A two-helix minibinder against a Roadblock/LC7 protein

A phenylalanine set among the acidic residues of a loop is the only aromatic side chain at this site. Beside it lies a helical surface of small and hydrophobic residues, with charges at either end. The target is a Roadblock/LC7 domain-containing protein from Rhodanobacteraceae, and the binder has 66 residues. All structures and effects here are a model's predictions, plausible but untested by experiment.

Target sequence: MNTIADKDYAAEAAVCQRHVDSLVATHTGIRGAVIATTDGFEIAAHVDSSVSVAKLAAMVSSLSALSEAVSRESKIGSSRDLMIDAESGRLLLVDASTGARKRVLAVLCDNRETLGQALWAVRSCREAILRELEGH

Starting binder: DDDEDDEAIAALLEQIRRQINGAIRLARRYADDPDDPDVQEAIAIHLATVAILSRLAIRHWRRRNR

At the start, helix 1 of the binder offers Q19 to the target's S61 and R25 to its D39 and F41. Helix 2 lays I45, T49 and I52 along the target's A58, M59, S62 and L66. Each round makes substitutions in the parent sequence, the best binder so far, and is judged against it.

Round 1 makes Q15L and I45F, and the result is predicted to bind better. Where Q15 touched the target's E68, leucine also reaches A65 and A69, small nonpolar residues that suit a hydrophobic partner. F45 keeps the target's M59, gives up A58 and gains a backbone hydrogen bond with S62. Either substitution could be responsible, and both enter the parent sequence.

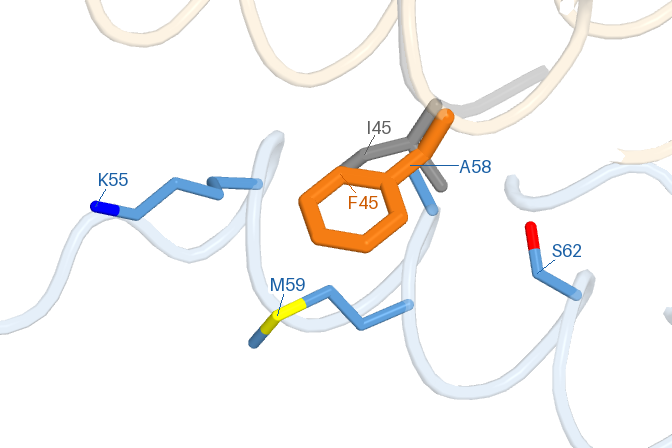
I45F near target A58, M59 and S62, with the old side chain gray, the new one orange and target residues blue. The close-ups each come from a single predicted structure, whose polar contacts are dashed; only those that persist from model to model count as bonds in the text.

Round 2 tries G22A, E41S and F45Q. By the model, this variant is far less likely to bind, and it cannot be placed reliably. Serine cannot replace the salt bridge from E41 to the target's K55, and glutamine is a polar substitute for the ring against target M59. Both are plausible costs.

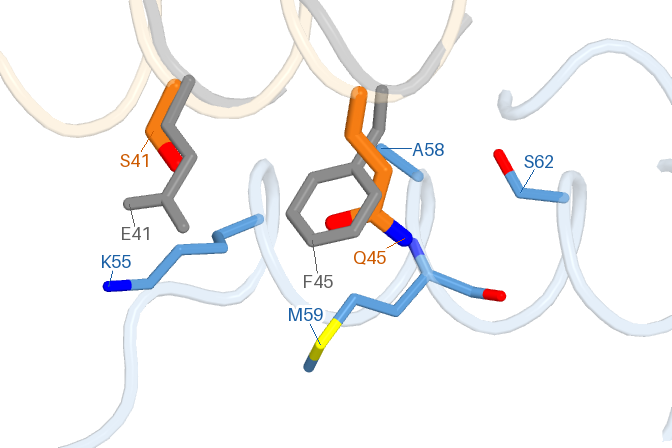
F45Q and E41S near target K55, M59 and S62.

With A11N, R18D and V50I, round 3 is predicted to bind better. N11 rests on the target's R72 as alanine did, and position 50 stays off the interface. D18 keeps a hydrogen bond to target T38 but trades a salt bridge with target D39 for a close like charge, while the binder's R25 gains a hydrogen bond to the D39 backbone. These contacts do not clearly explain the gain. All three substitutions are kept.

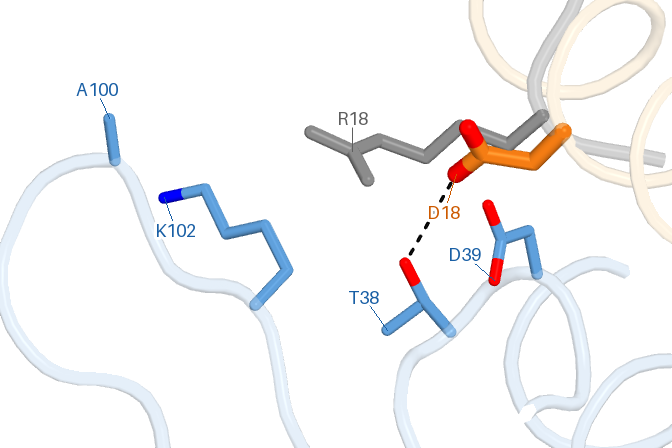
R18D near target T38, D39 and K102.

Round 4 pairs E41D with F45I, and the model finds it more likely to bind. The shorter acid keeps the salt bridge to the target's K55. Restored isoleucine again covers target A58 as well as M59, so an aromatic ring appears unnecessary here. The pair joins the parent sequence with its separate effects unresolved.

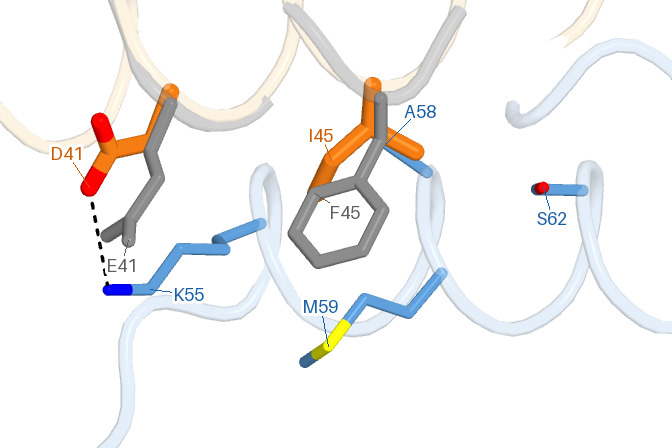
F45I and E41D near target K55, A58 and M59.

N11S, D18K and L53I, in round 5, are predicted to bind far worse. S11 only grazes the target's R72, while I53 adds target A65 to its contact with L66. Lysine looks a natural partner for target D39, yet K18 forms no salt bridge, and the binder's R25 and R29 lose theirs to target D39 and E42. Another positive charge may unsettle these arginines.

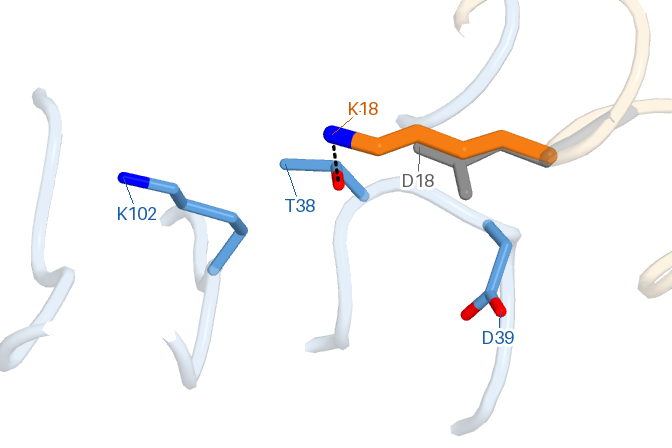
D18K near target T38 and D39.

Round 6 brings D18H, R25N and D38Y, leaving the design much less likely to bind, by the model. H18 hydrogen-bonds to target D39 instead of T38. The short, neutral N25 gives up arginine's salt bridge to target D39 and its contact with F41, and Y38 cannot pair with target K55. Lost charge pairing is a reasonable explanation.

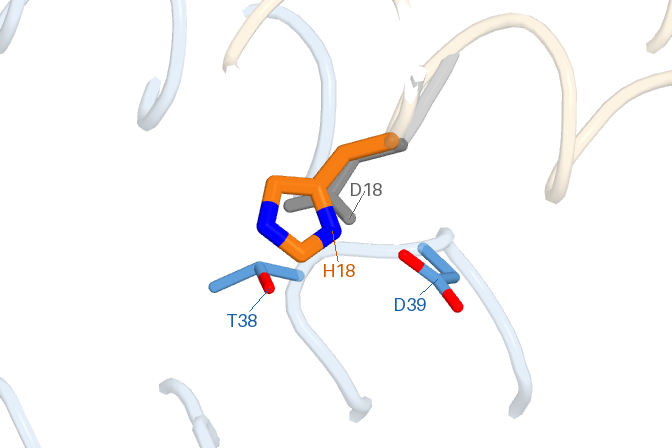
D18H near target T38 and D39.

Round 7 combines D18N, D38Q and I45V and is predicted to bind far worse. N18 loses the hydrogen bond to target T38, Q38 loses the salt bridge to target K55, and the smaller V45 still touches target A58 and M59. Removing the like charge at position 18 is not enough to offset whatever this combination costs.

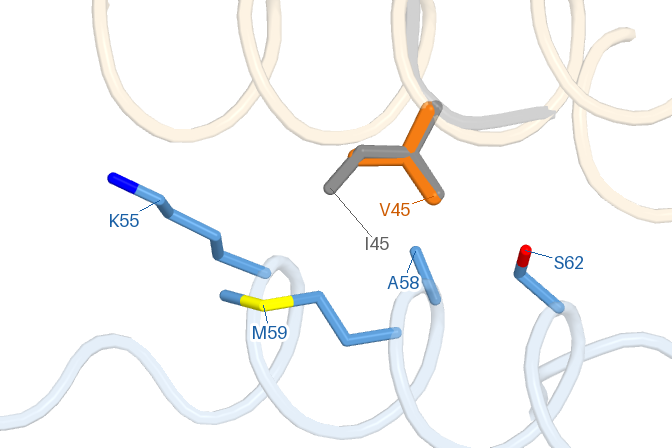
I45V near target A58 and M59.

For L12V, G22A and L56R in round 8, the model makes binding far less likely. V12 withdraws from the target, A22 brushes target D39 and G40, and R56 brushes target A69, V70 and E73. The binder's R29 loses its salt bridge to target E42. A methyl group at position 22 may crowd the loop, though the contacts settle little.

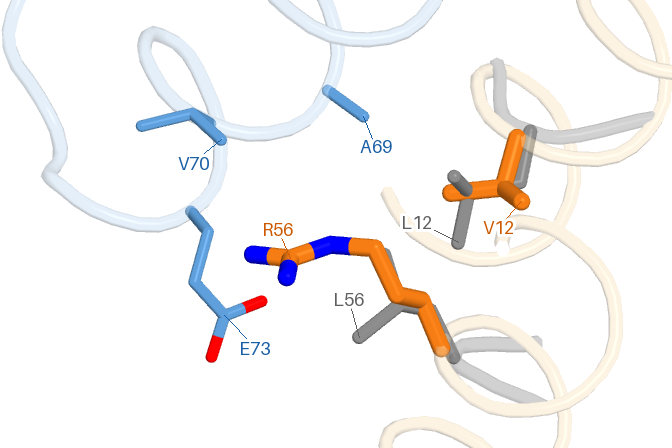
L56R and L12V near target A69, V70 and E73.

Round 9 tests I20V and A27G, and predicted binding is about the same. Neither position holds a steady contact with the target before or after, which may explain the tolerance. The parent sequence is unchanged.

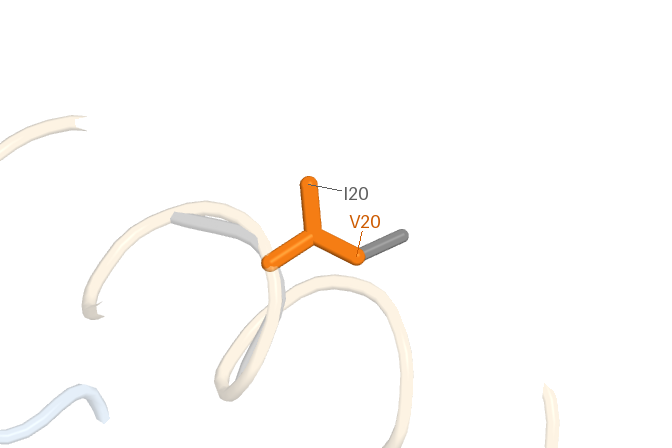
I20V, with no target residue close enough to draw.

In round 10, I24A, D35G and V39L give a design predicted to bind better. Position 24 and loop position 35 remain off the interface, and L39 just reaches the target's A54. So faint a contact explains little, and an effect on the binder's own shape is possible. All three are carried forward.

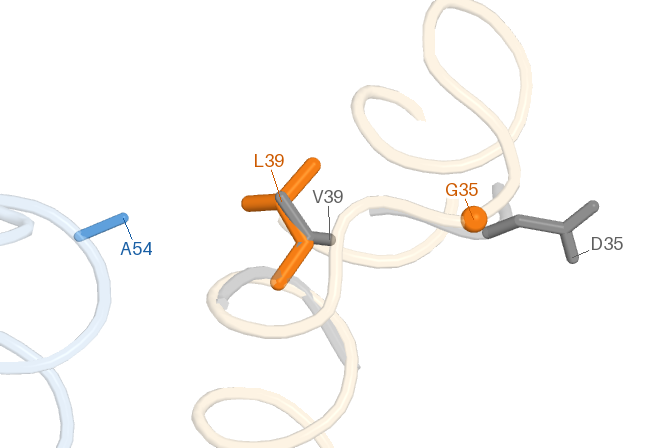
V39L and D35G, with target A54.

Round 11 introduces G22S and H46M. This variant is much less likely to bind, by the model. S22 skims target D39, G40 and A58, and M46 touches target S62 as well as A58. Meanwhile the binder's Q19 loses its hydrogen bond to the target's S61 backbone, I45 leaves target A58 and L53 leaves target L66. The new side chains may displace their neighbours.

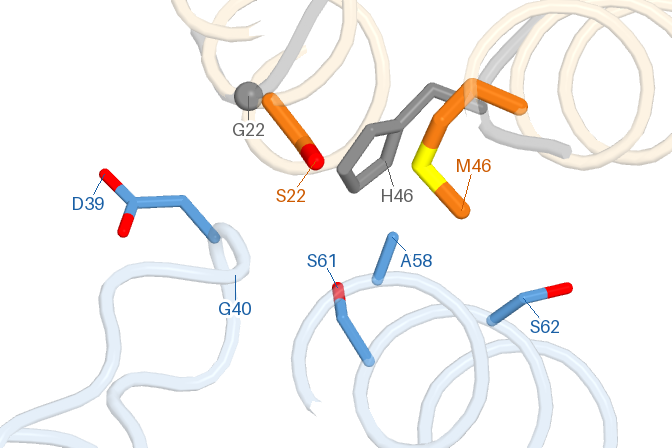
H46M and G22S near target D39, G40, A58 and S62.

Round 12, with L26M, D38P and D41R, is predicted to bind far worse. M26 and P38 keep their predecessors' contacts with target A54 and S52, respectively. R41 still lies against target K55, but a salt bridge has become a meeting of positive charges, a likely penalty.

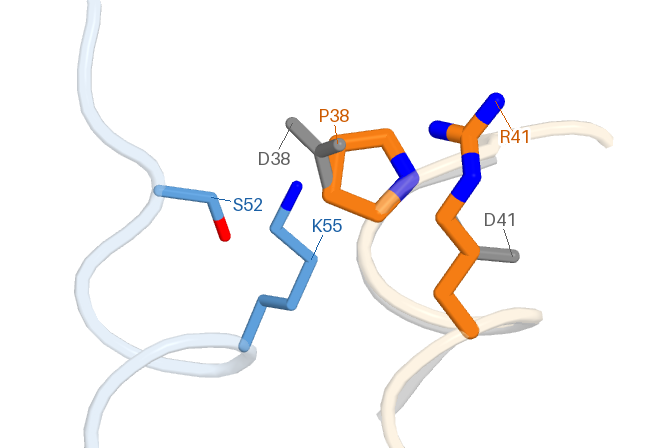
D38P and D41R near target S52 and K55.

T49N, L53A and R59Q make round 13 far less likely to bind, by the model, which finds no dependable placement. In the parent sequence, T49 hydrogen-bonds to target S62 and, with L53, covers target L66, while R59 only skims target E73. Asparagine and alanine would offer that leucine less nonpolar surface.

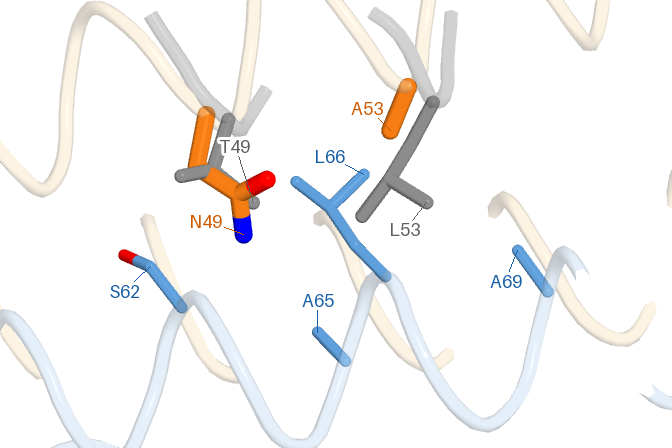
T49N and L53A near target S62 and L66.

Round 14 makes N11Y, Y30L and R59G, and is predicted to bind worse. Y11 keeps the target's R72 and adds A69 and a hydrogen bond to E73. Position 30 stays off the interface, and G59 loses a faint contact with target E73. Glycine may weaken helix 2, but the added contacts at least show that a larger interface is no guarantee.

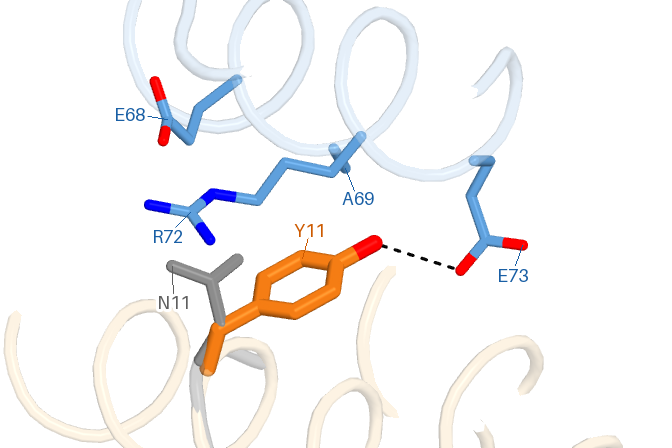
N11Y near target A69, R72 and E73.

Round 15 applies L12Q, Q19L and D41E. The model judges binding far less likely and gives no reliable arrangement. L12 had only grazed the target, and glutamate at position 41 paired with target K55 in earlier designs. Suspicion falls on L19, which cannot make glutamine's hydrogen bonds to target S61, though it is not tested alone.

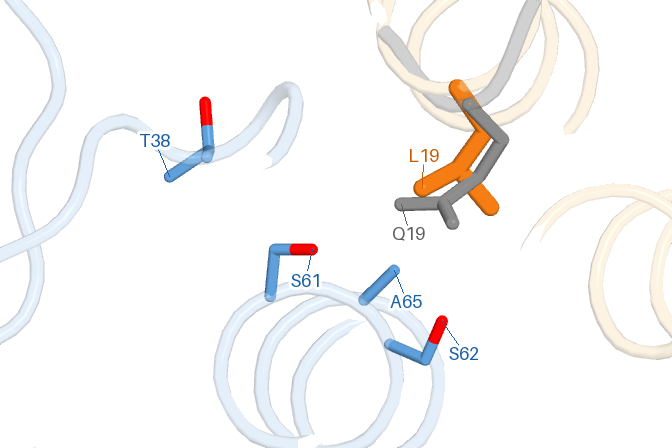
Q19L near target S61, S62 and A65.

With E4I and D41H, round 16 is predicted to bind worse. Each removes a salt bridge to a target lysine: I4 hardly reaches K75, and H41 merely rests on K55. The binder's D38 now pairs with that K55, perhaps softening the loss.

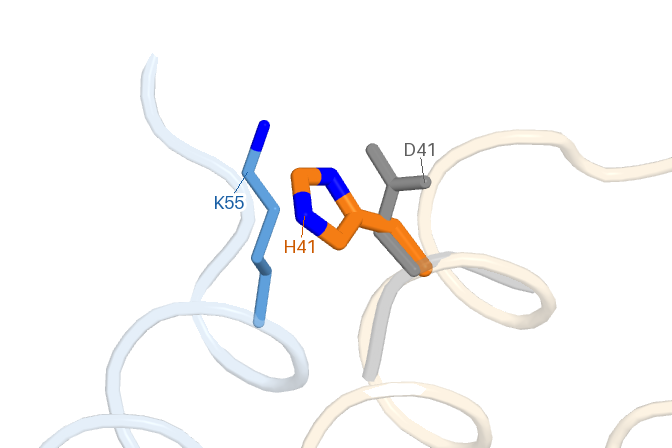
D41H near target K55.

Round 17 carries R29I, L56R and R59K and is far less likely to bind, by the model. R56 gains a salt bridge to target E73, but K59 loses touch with it and I29 gives up the bridge to target E42. The new charge pair apparently does not make up for the other changes.

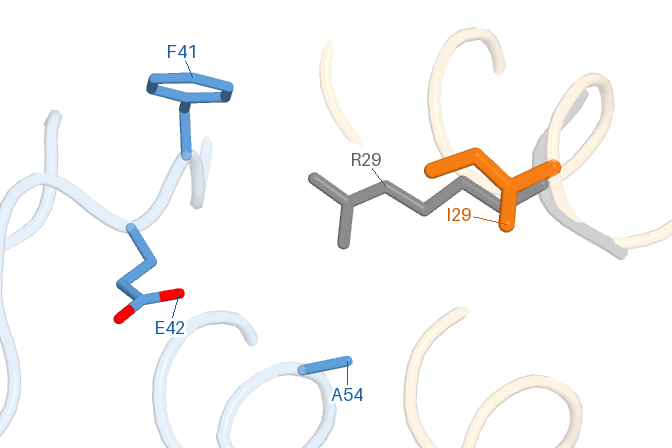
R29I near target F41 and E42.

L39M and A42E, in round 18, are predicted to bind far worse. M39 loses its light contact with target A54. The new glutamate presses on target A54, K55 and A58 and hydrogen-bonds to the K55 backbone, while the binder's D38 leaves target S52 and its R29 loses target E42. A charged side chain may fit poorly where alanine had room.

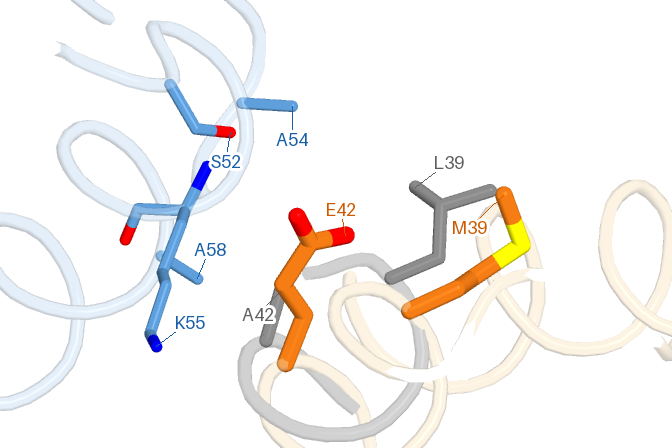
A42E and L39M near target A54, K55 and A58.

The best design comes from round 10 and is predicted to bind far better than the start, with a confidently modelled interface. It carries A11N, Q15L, R18D, I24A, D35G, V39L, E41D and V50I.

Final binder: DDDEDDEAIANLLELIRDQINGAARLARRYADDPGDPDLQDAIAIHLATIAILSRLAIRHWRRRNR

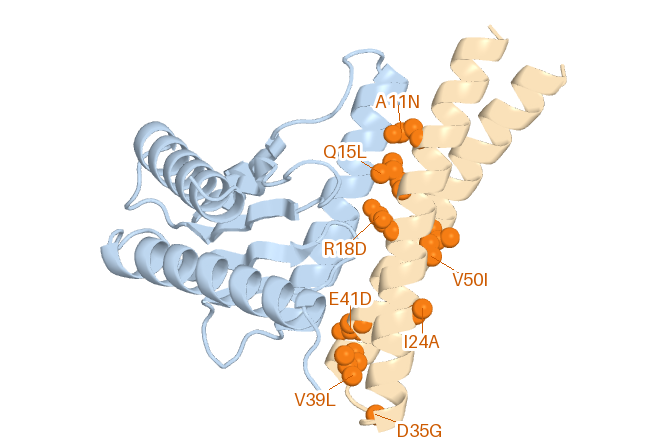
The final complex, with the target pale blue, the binder pale orange and side chains that differ from the start as orange spheres.

The predictions favor a nonpolar centre: binder L15 against target A65 and A69, I45 against target A58 and M59, and I52 and L53 against target L66. Within it, binder Q19 and T49 supply hydrogen bonds to target S61 and S62. Around it, they favor acids at binder positions 4 and 41 for target K75 and K55, and arginines at 25 and 29 for target D39 and E42. Aspartate at binder position 18, bonded to target T38, is retained despite the nearby like charge.

Because substitutions come in groups, the cautions are inferences. The predictions disfavor designs that enlarge binder G22 or A42, put arginine at 56, remove the acid at 41, or give up the hydrogen bonds and nonpolar cover of the centre for new contacts elsewhere.